Q: The target is a Fic family toxin from a Eubacteriales toxin-antitoxin system, with this sequence: MLDSALANPFQSFGDEELYPSIQAKAAQLCFGIVKNHPMVDGNKRLGTHVMLVFLALNGYELSYTQKELSGTILDLASGKIGAEDMLQWIISHQK

The starting binder is a nanobody: QVQLQESGGGLVQPGGSLRLSCAASGTDFSKNLMGWYRQAPGKERELVASINSRGSTNYAESVEGRFTISRDNVKNTLYLQMNSLKPEDTAMYYCRDYYSGSWGQGTQVTVSS

This is the structural model for those sequences.
Amino acid sequence: MLDSALANPFQSFGDEELYPSIQAKAAQLCFGIVKNHPMVDGNKRLGTHVMLVFLALNGYELSYTQKELSGTILDLASGKIGAEDMLQWIISHQK
Amino acid sequence: QVQLQESGGGLVQPGGSLRLSCAASGTDFSKNLMGWYRQAPGKERELVASINSRGSTNYAESVEGRFTISRDNVKNTLYLQMNSLKPEDTAMYYCRDYYSGSWGQGTQVTVSS
Repeated sequence: MLDSALANPFQSFGDEELYPSIQAKAAQLCFGIVKNHPMVDGNKRLGTHVMLVFLALNGYELSYTQKELSGTILDLASGKIGAEDMLQWIISHQK
Repeated sequence: QVQLQESGGGLVQPGGSLRLSCAASGTDFSKNLMGWYRQAPGKERELVASINSRGSTNYAESVEGRFTISRDNVKNTLYLQMNSLKPEDTAMYYCRDYYSGSWGQGTQVTVSS
């Protein structure tokens, strides 16, 4: 269920959020959908779109080429990079 | 609760050097992506450098080659070595923990003759 994957980054332990920053949530959304989502097909594209929409709704715009984004998402999907690398990519490409 | 405390700012002449420190507590520092930001008067806060848990760094174009970000995971301290300082580097400098989203209080760097 897509709603479950969208909710995971907002989970808390006691009084503390697991992923408090917007950028960390966005990276974890993308990672969770791309690497650990139960759906097989289209996960890279879905994870990318969810991440970008989430950032935009929270007032963050990114600057990138399609080649940069596609390459980074492929690296994430293949396990070459992880959620932290995705987070670092996000903050490095914020307008 | 995450606490970040910057230090090492000051007044320095153009061409000089400063080393900023950020002491972190209340977080698992060794696993966090960390960064330095700066804000000049009348300008937006901008990313200067970042370093991830494995030591991979990224720099703003304006400081590349002059500034070096580093971390000491034993002391839970983030550093910014600033060399060849210019008047345009004058700003309040902040450290940030990207998982918590927390900011430090800032340390002022002033580059003036």

Where do they meet?

A: The site spans target residues A24, E84, D85, L87, Q88, I91 and S92 in helices, and E17, Y19, P20 and S21 in loops. Numbering is sequential along each chain, with no antibody scheme. Every structure and outcome here reflects a computed prediction, not a laboratory measurement.

Q: What does N58I/Y98L do, in the binder's CDR2 and CDR3?

A: Predicted affinity increases greatly, and this candidate becomes the reference, the design on which edits are made and judged. Binder N58 hydrogen-bonds to target S92, whereas I58 rests against target Q88 and S92. L98 keeps the tyrosine's backbone hydrogen bond to target S21 and its contact with I91. Binder L47 also gains contact with target S92, while binder Y99 adds packing against target P20 and a further hydrogen bond to S21. Aliphatic side chains may fit this helical surface better, but neither edit can take the credit alone.

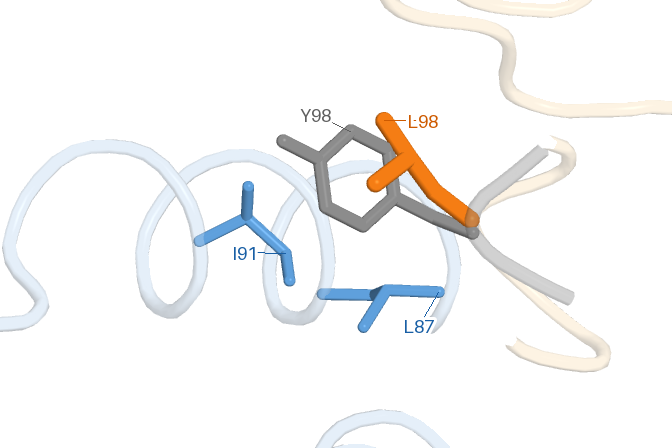
Y98L is shown near target L87 and I91, with the old side chain gray, the new one orange and target residues blue. Throughout, dashed lines are the polar contacts of just the one model drawn; a bond that most other predictions lack is treated as absent in the text.

Q: What about S50H in CDR2?

A: It underperforms in silico, so serine stays. Both side chains hydrogen-bond to target Q88, and histidine also presses against it, but binder L47 loses contact with target S92. The ring may be too bulky to let its neighbors settle.

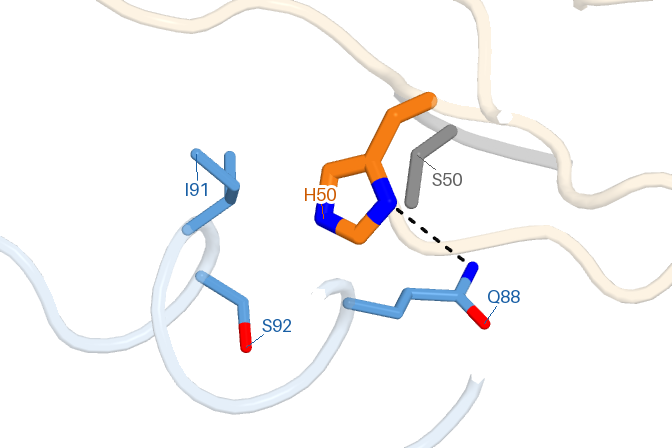
S50H is shown with target Q88, I91 and S92.

Q: And T27R in CDR1?

A: Predicted affinity is essentially unchanged, and the edit is dropped. Threonine has no stable target contact, and arginine only grazes target E17, while binder L47 loses target S92. The opposite charges form no steady salt bridge.

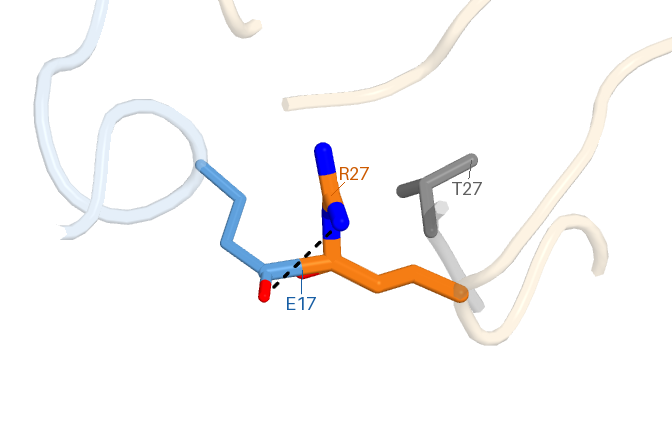
T27R is shown beside target E17.

Q: How does S102K in CDR3 fare?

A: It comes out level in the prediction and is not kept. Lysine reaches target E16, where serine has no lasting partner. A flexible side chain at the rim can plausibly add a contact without adding much stability.

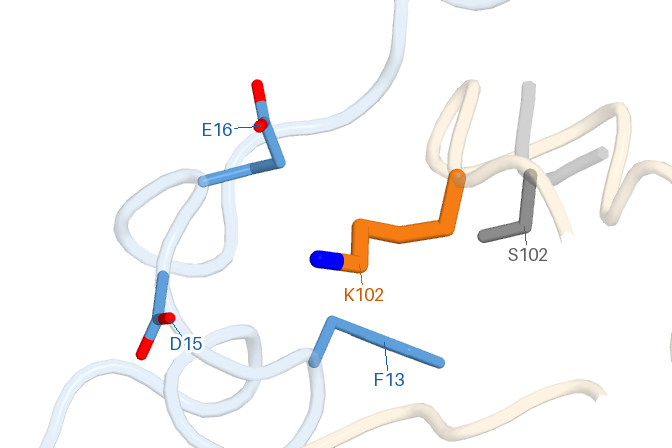
S102K is shown with target F13, D15 and E16.

Q: What happens with Y99N, in the same loop?

A: Predicted affinity decreases, so tyrosine remains. Binder Y99 lies against target P20 and A24 and makes backbone hydrogen bonds with S21. Asparagine merely brushes target P20 and S21, which suggests that the large ring helps seat CDR3 against the target loop.

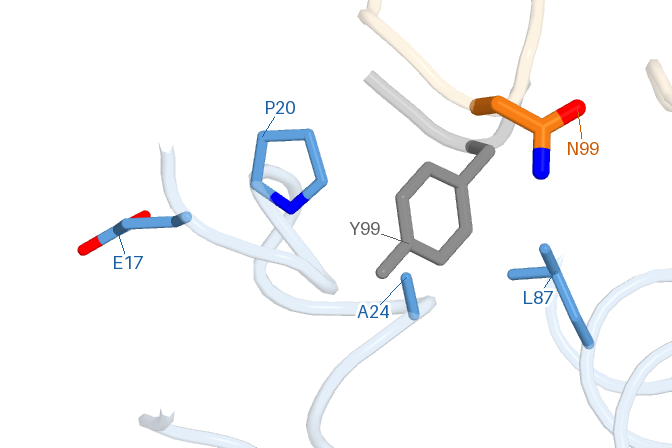
Y99N is shown with target E17, P20, A24 and L87.

Q: And M34L/L98F, in CDR1 and CDR3?

A: This candidate is expected to be a weaker binder, and neither edit is kept. Binder position 34 has no steady target contact either way. F98 still meets target I91 but lacks leucine's backbone hydrogen bond to target S21. Binder Y99 loses target P20 and a bond to S21, and binder L47 loses target S92.

Those Y99 and L47 contacts are also absent in the starting design, with tyrosine at 98. An aromatic ring there may displace its neighbors, though an effect of M34L cannot be excluded.

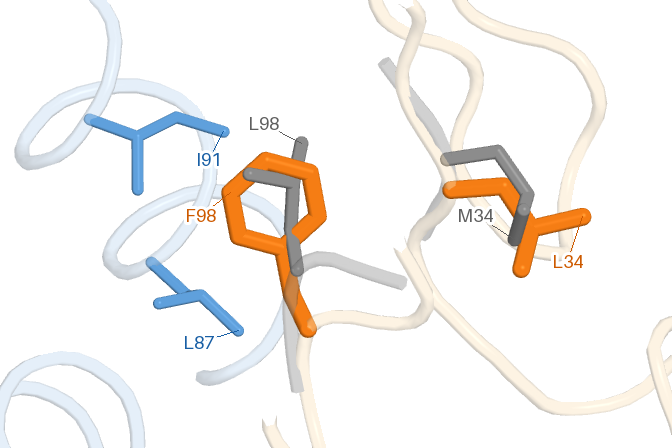
M34L/L98F is shown with target L87 and I91.

Q: What does N52T do in CDR2?

A: It comes out ahead in the prediction and becomes the reference. Asparagine touches target E84 and hydrogen-bonds to D85 and Q88, while threonine gives up those bonds and nestles against E84 and Q88. Binder L47 loses target S92, and binder R54 loses a salt bridge to target E84. A compact, branched side chain may be worth more here than polar bonds that compete with water.

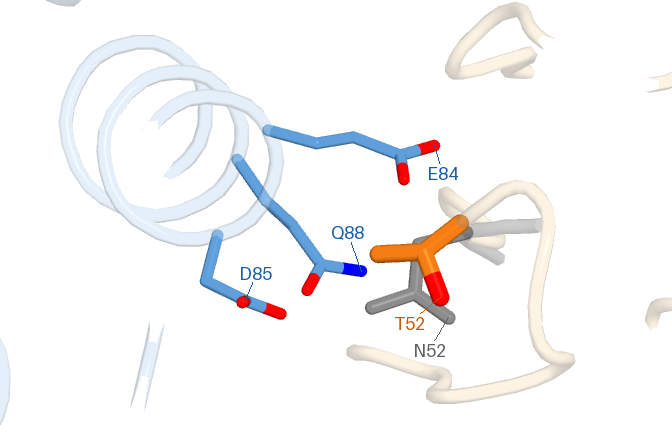
N52T is shown with target E84, D85 and Q88.

Q: How about S102H in CDR3?

A: Predicted affinity holds steady, and serine stays. Neither side chain engages the target consistently.

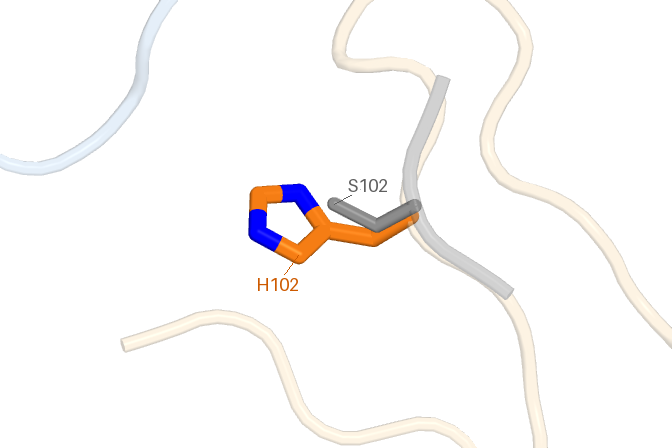
S102H is shown with no target residue near enough to draw.

Q: What comes of S100D/G101R, also in CDR3?

A: It underperforms badly in silico and is discarded. In the reference, binder S100 skims target L18 through S21, and binder G101 skims target S21. The candidate docks differently, with D100 making no stable contact and R101 faintly touching target Y60 and Q94. This stretch may need small, uncharged residues, but the two edits' effects cannot be separated.

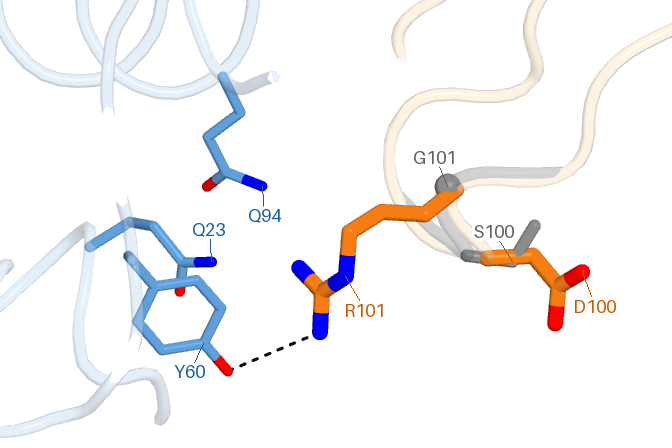
S100D/G101R is shown with target Q23, Y60 and Q94, the old binder overlaid on the new pose.

Q: What does Y99N do now that the binder carries T52?

A: Predicted affinity decreases sharply, and the reference stands. Asparagine preserves the backbone hydrogen bonds with target S21 this time, but loses tyrosine's packing against target L18, P20 and A24. That packing disappears in both Y99N candidates, so the ring's broad surface is probably what matters.

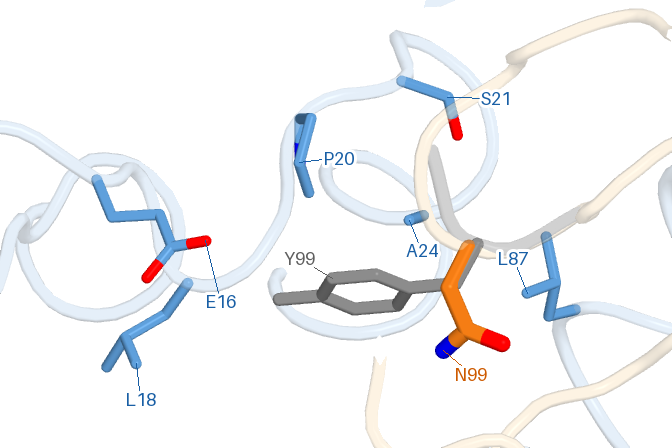
Y99N is shown with target E16, L18, P20, S21, A24 and L87.

Q: And R54N in CDR2?

A: It ties with the reference in silico, so arginine is retained. The salt bridge from binder R54 to target D85 disappears, and asparagine finds no steady replacement. The bridge apparently contributes little, as is common for charge pairs open to water.

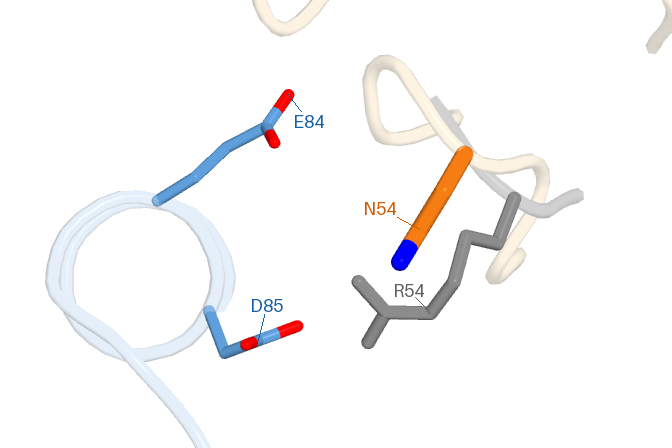
R54N is shown with target E84 and D85.

Q: How does N32H in CDR1 compare?

A: It is expected to be a stronger binder and becomes the reference. Asparagine and histidine each make only glancing contact with target E84, so the contacts do not explain the gain.

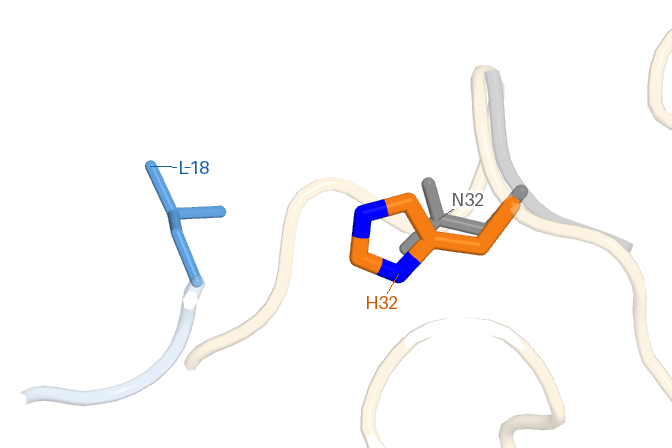
N32H is shown near target L18.

Q: What about its neighbor, L33T?

A: That comes out behind in the prediction, and leucine stays. Threonine keeps the backbone hydrogen bond to target E84 and adds another bond to it, but gives up leucine's packing against target L87 and Q88. Binder I58 also loses target S92. The added polar bond seems a poor trade for nonpolar coverage of the helix.

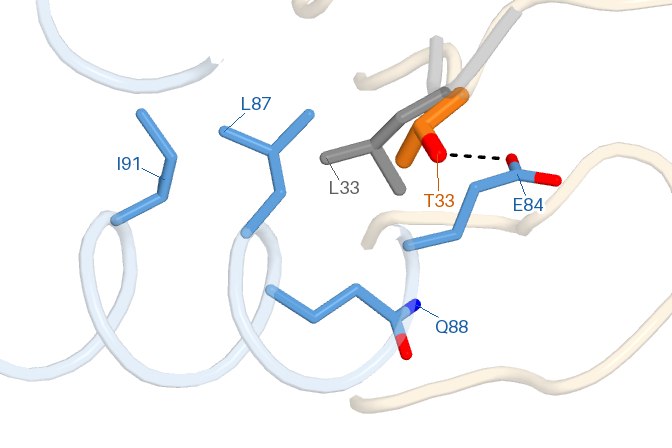
L33T is shown with target E84, L87, Q88 and I91.

Q: And S102H, with binder H32 in place?

A: Predicted affinity again stays about the same, and the edit is left out. Neither serine nor histidine has a lasting target partner.

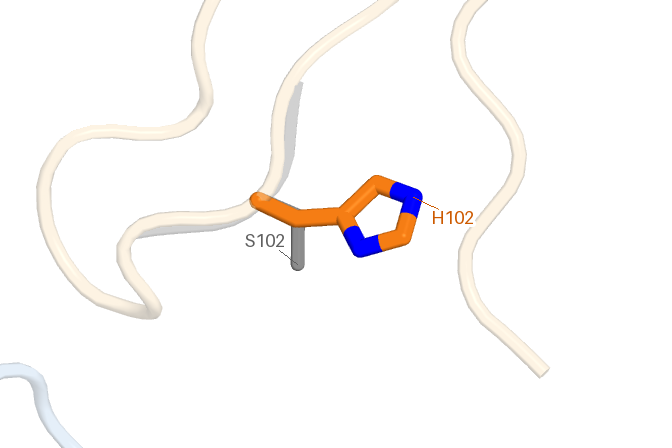
S102H is shown without target residues, none being close enough.

Q: What does H32F do in CDR1?

A: It underperforms in silico, so histidine remains. Both rings only graze target E84, and binder L33 even gains packing against that residue. The contacts leave this unexplained, though a ring alone is evidently not enough.

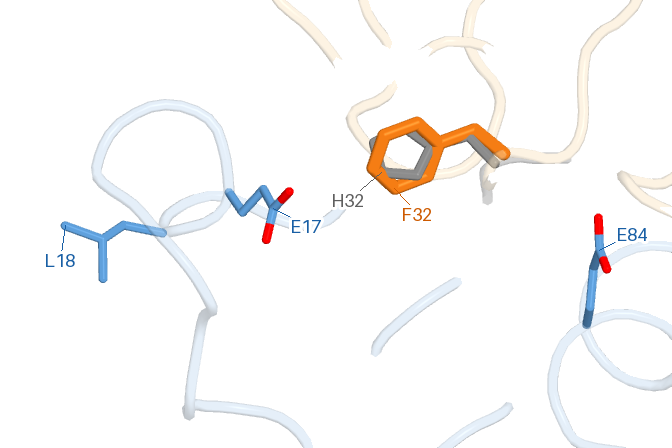
H32F is shown with target E17, L18 and E84.

Q: How does S56N in CDR2 fare?

A: It comes out even in the prediction and is not adopted. Asparagine keeps serine's backbone hydrogen bond to target Q88 and adds another bond to it. The new bond may only repay the cost of shedding water.

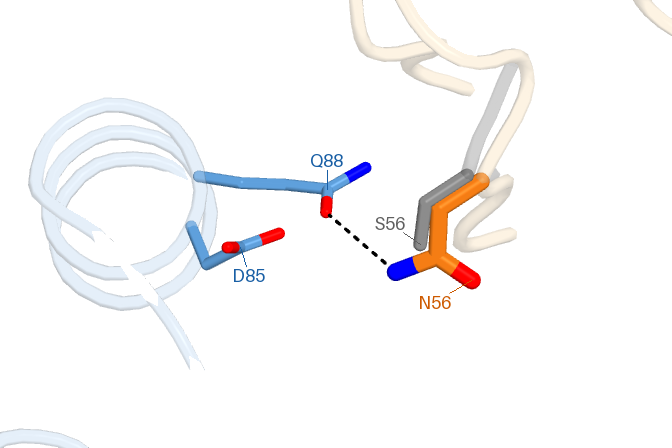
S56N is shown with target D85 and Q88.

Q: And S50G/S53R, both in CDR2?

A: This candidate is expected to be a far weaker binder and is set aside. In the reference, binder S50 hydrogen-bonds to target Q88 and binder S53 to target E84. The candidate cannot be placed reliably on the target, so its contacts are unknown. Glycine removes a hydroxyl and arginine adds considerable bulk, and either or both could disrupt the fit.

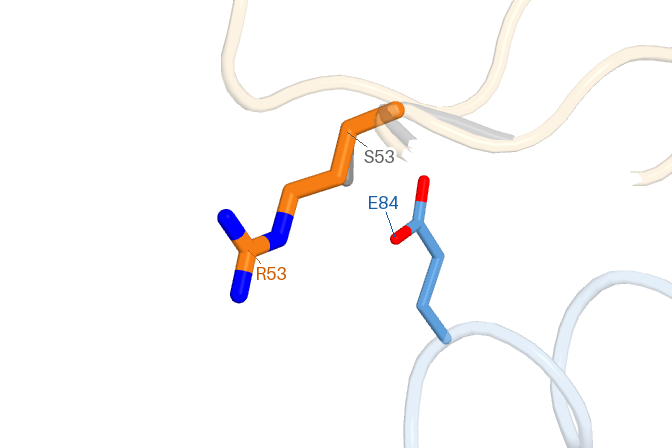
S53R is shown near target E84, with the variant overlaid on the earlier design's pose.

Q: What about L98I in CDR3?

A: Predicted affinity barely moves, and leucine stays. Isoleucine keeps the backbone bond to target S21 and the contact with I91, and also reaches target L87, while binder I58 loses target S92. Either aliphatic shape seems to suit this patch.

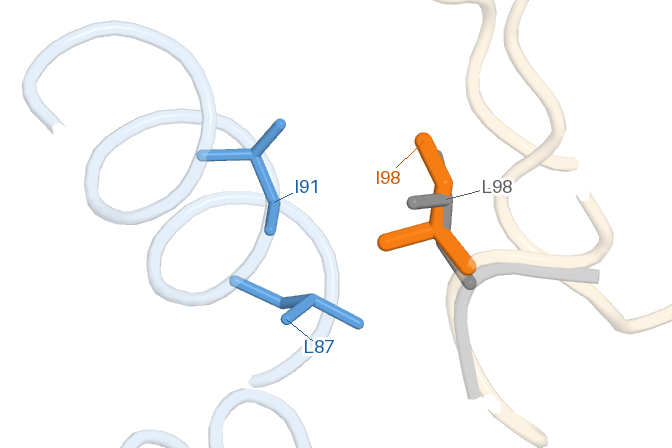
L98I is shown with target L87 and I91.

Q: Which design is best overall?

A: The one carrying N32H/N52T/N58I/Y98L. It far outperforms the start in silico, with a confidently predicted interface. Its sequence is: QVQLQESGGGLVQPGGSLRLSCAASGTDFSKHLMGWYRQAPGKERELVASITSRGSTIYAESVEGRFTISRDNVKNTLYLQMNSLKPEDTAMYYCRDLYSGSWGQGTQVTVSS

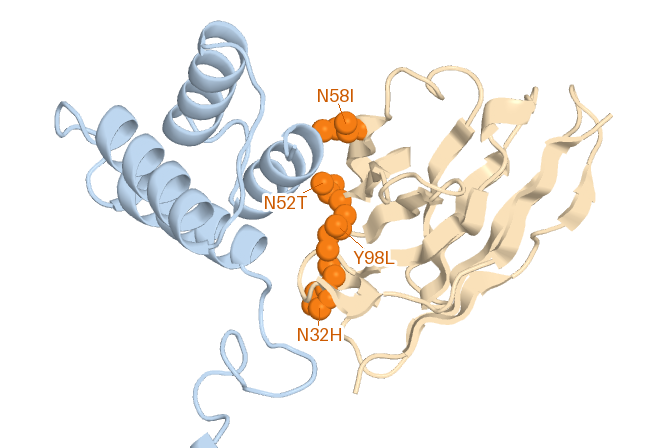
The whole final complex is shown with the target pale blue, the binder pale orange and side chains that differ from the start as orange spheres.

Q: What does this target want from a binder?

A: The predictions favor compact side chains covering the target helix from E84 to S92. On the binder, that means leucine at 33, threonine at 52, isoleucine at 58 and leucine or isoleucine at 98, although the gains at 58 and 98 are seen only together. They also favor binder Y99 against target P20 and A24, small hydrogen-bonding serines at binder 50 and 53 facing target Q88 and E84, and histidine at binder 32, for unclear reasons.

The substitutions at binder 27, 54, 56 and 102 make little predicted difference. The predictions argue against trading the packing of binder L33 or Y99 for smaller polar groups, and against histidine at 50 or phenylalanine at 32. Less certainly, since the evidence comes from paired edits, they disfavor an aromatic at binder 98, glycine at 50 with arginine at 53, and charged residues at 100 and 101.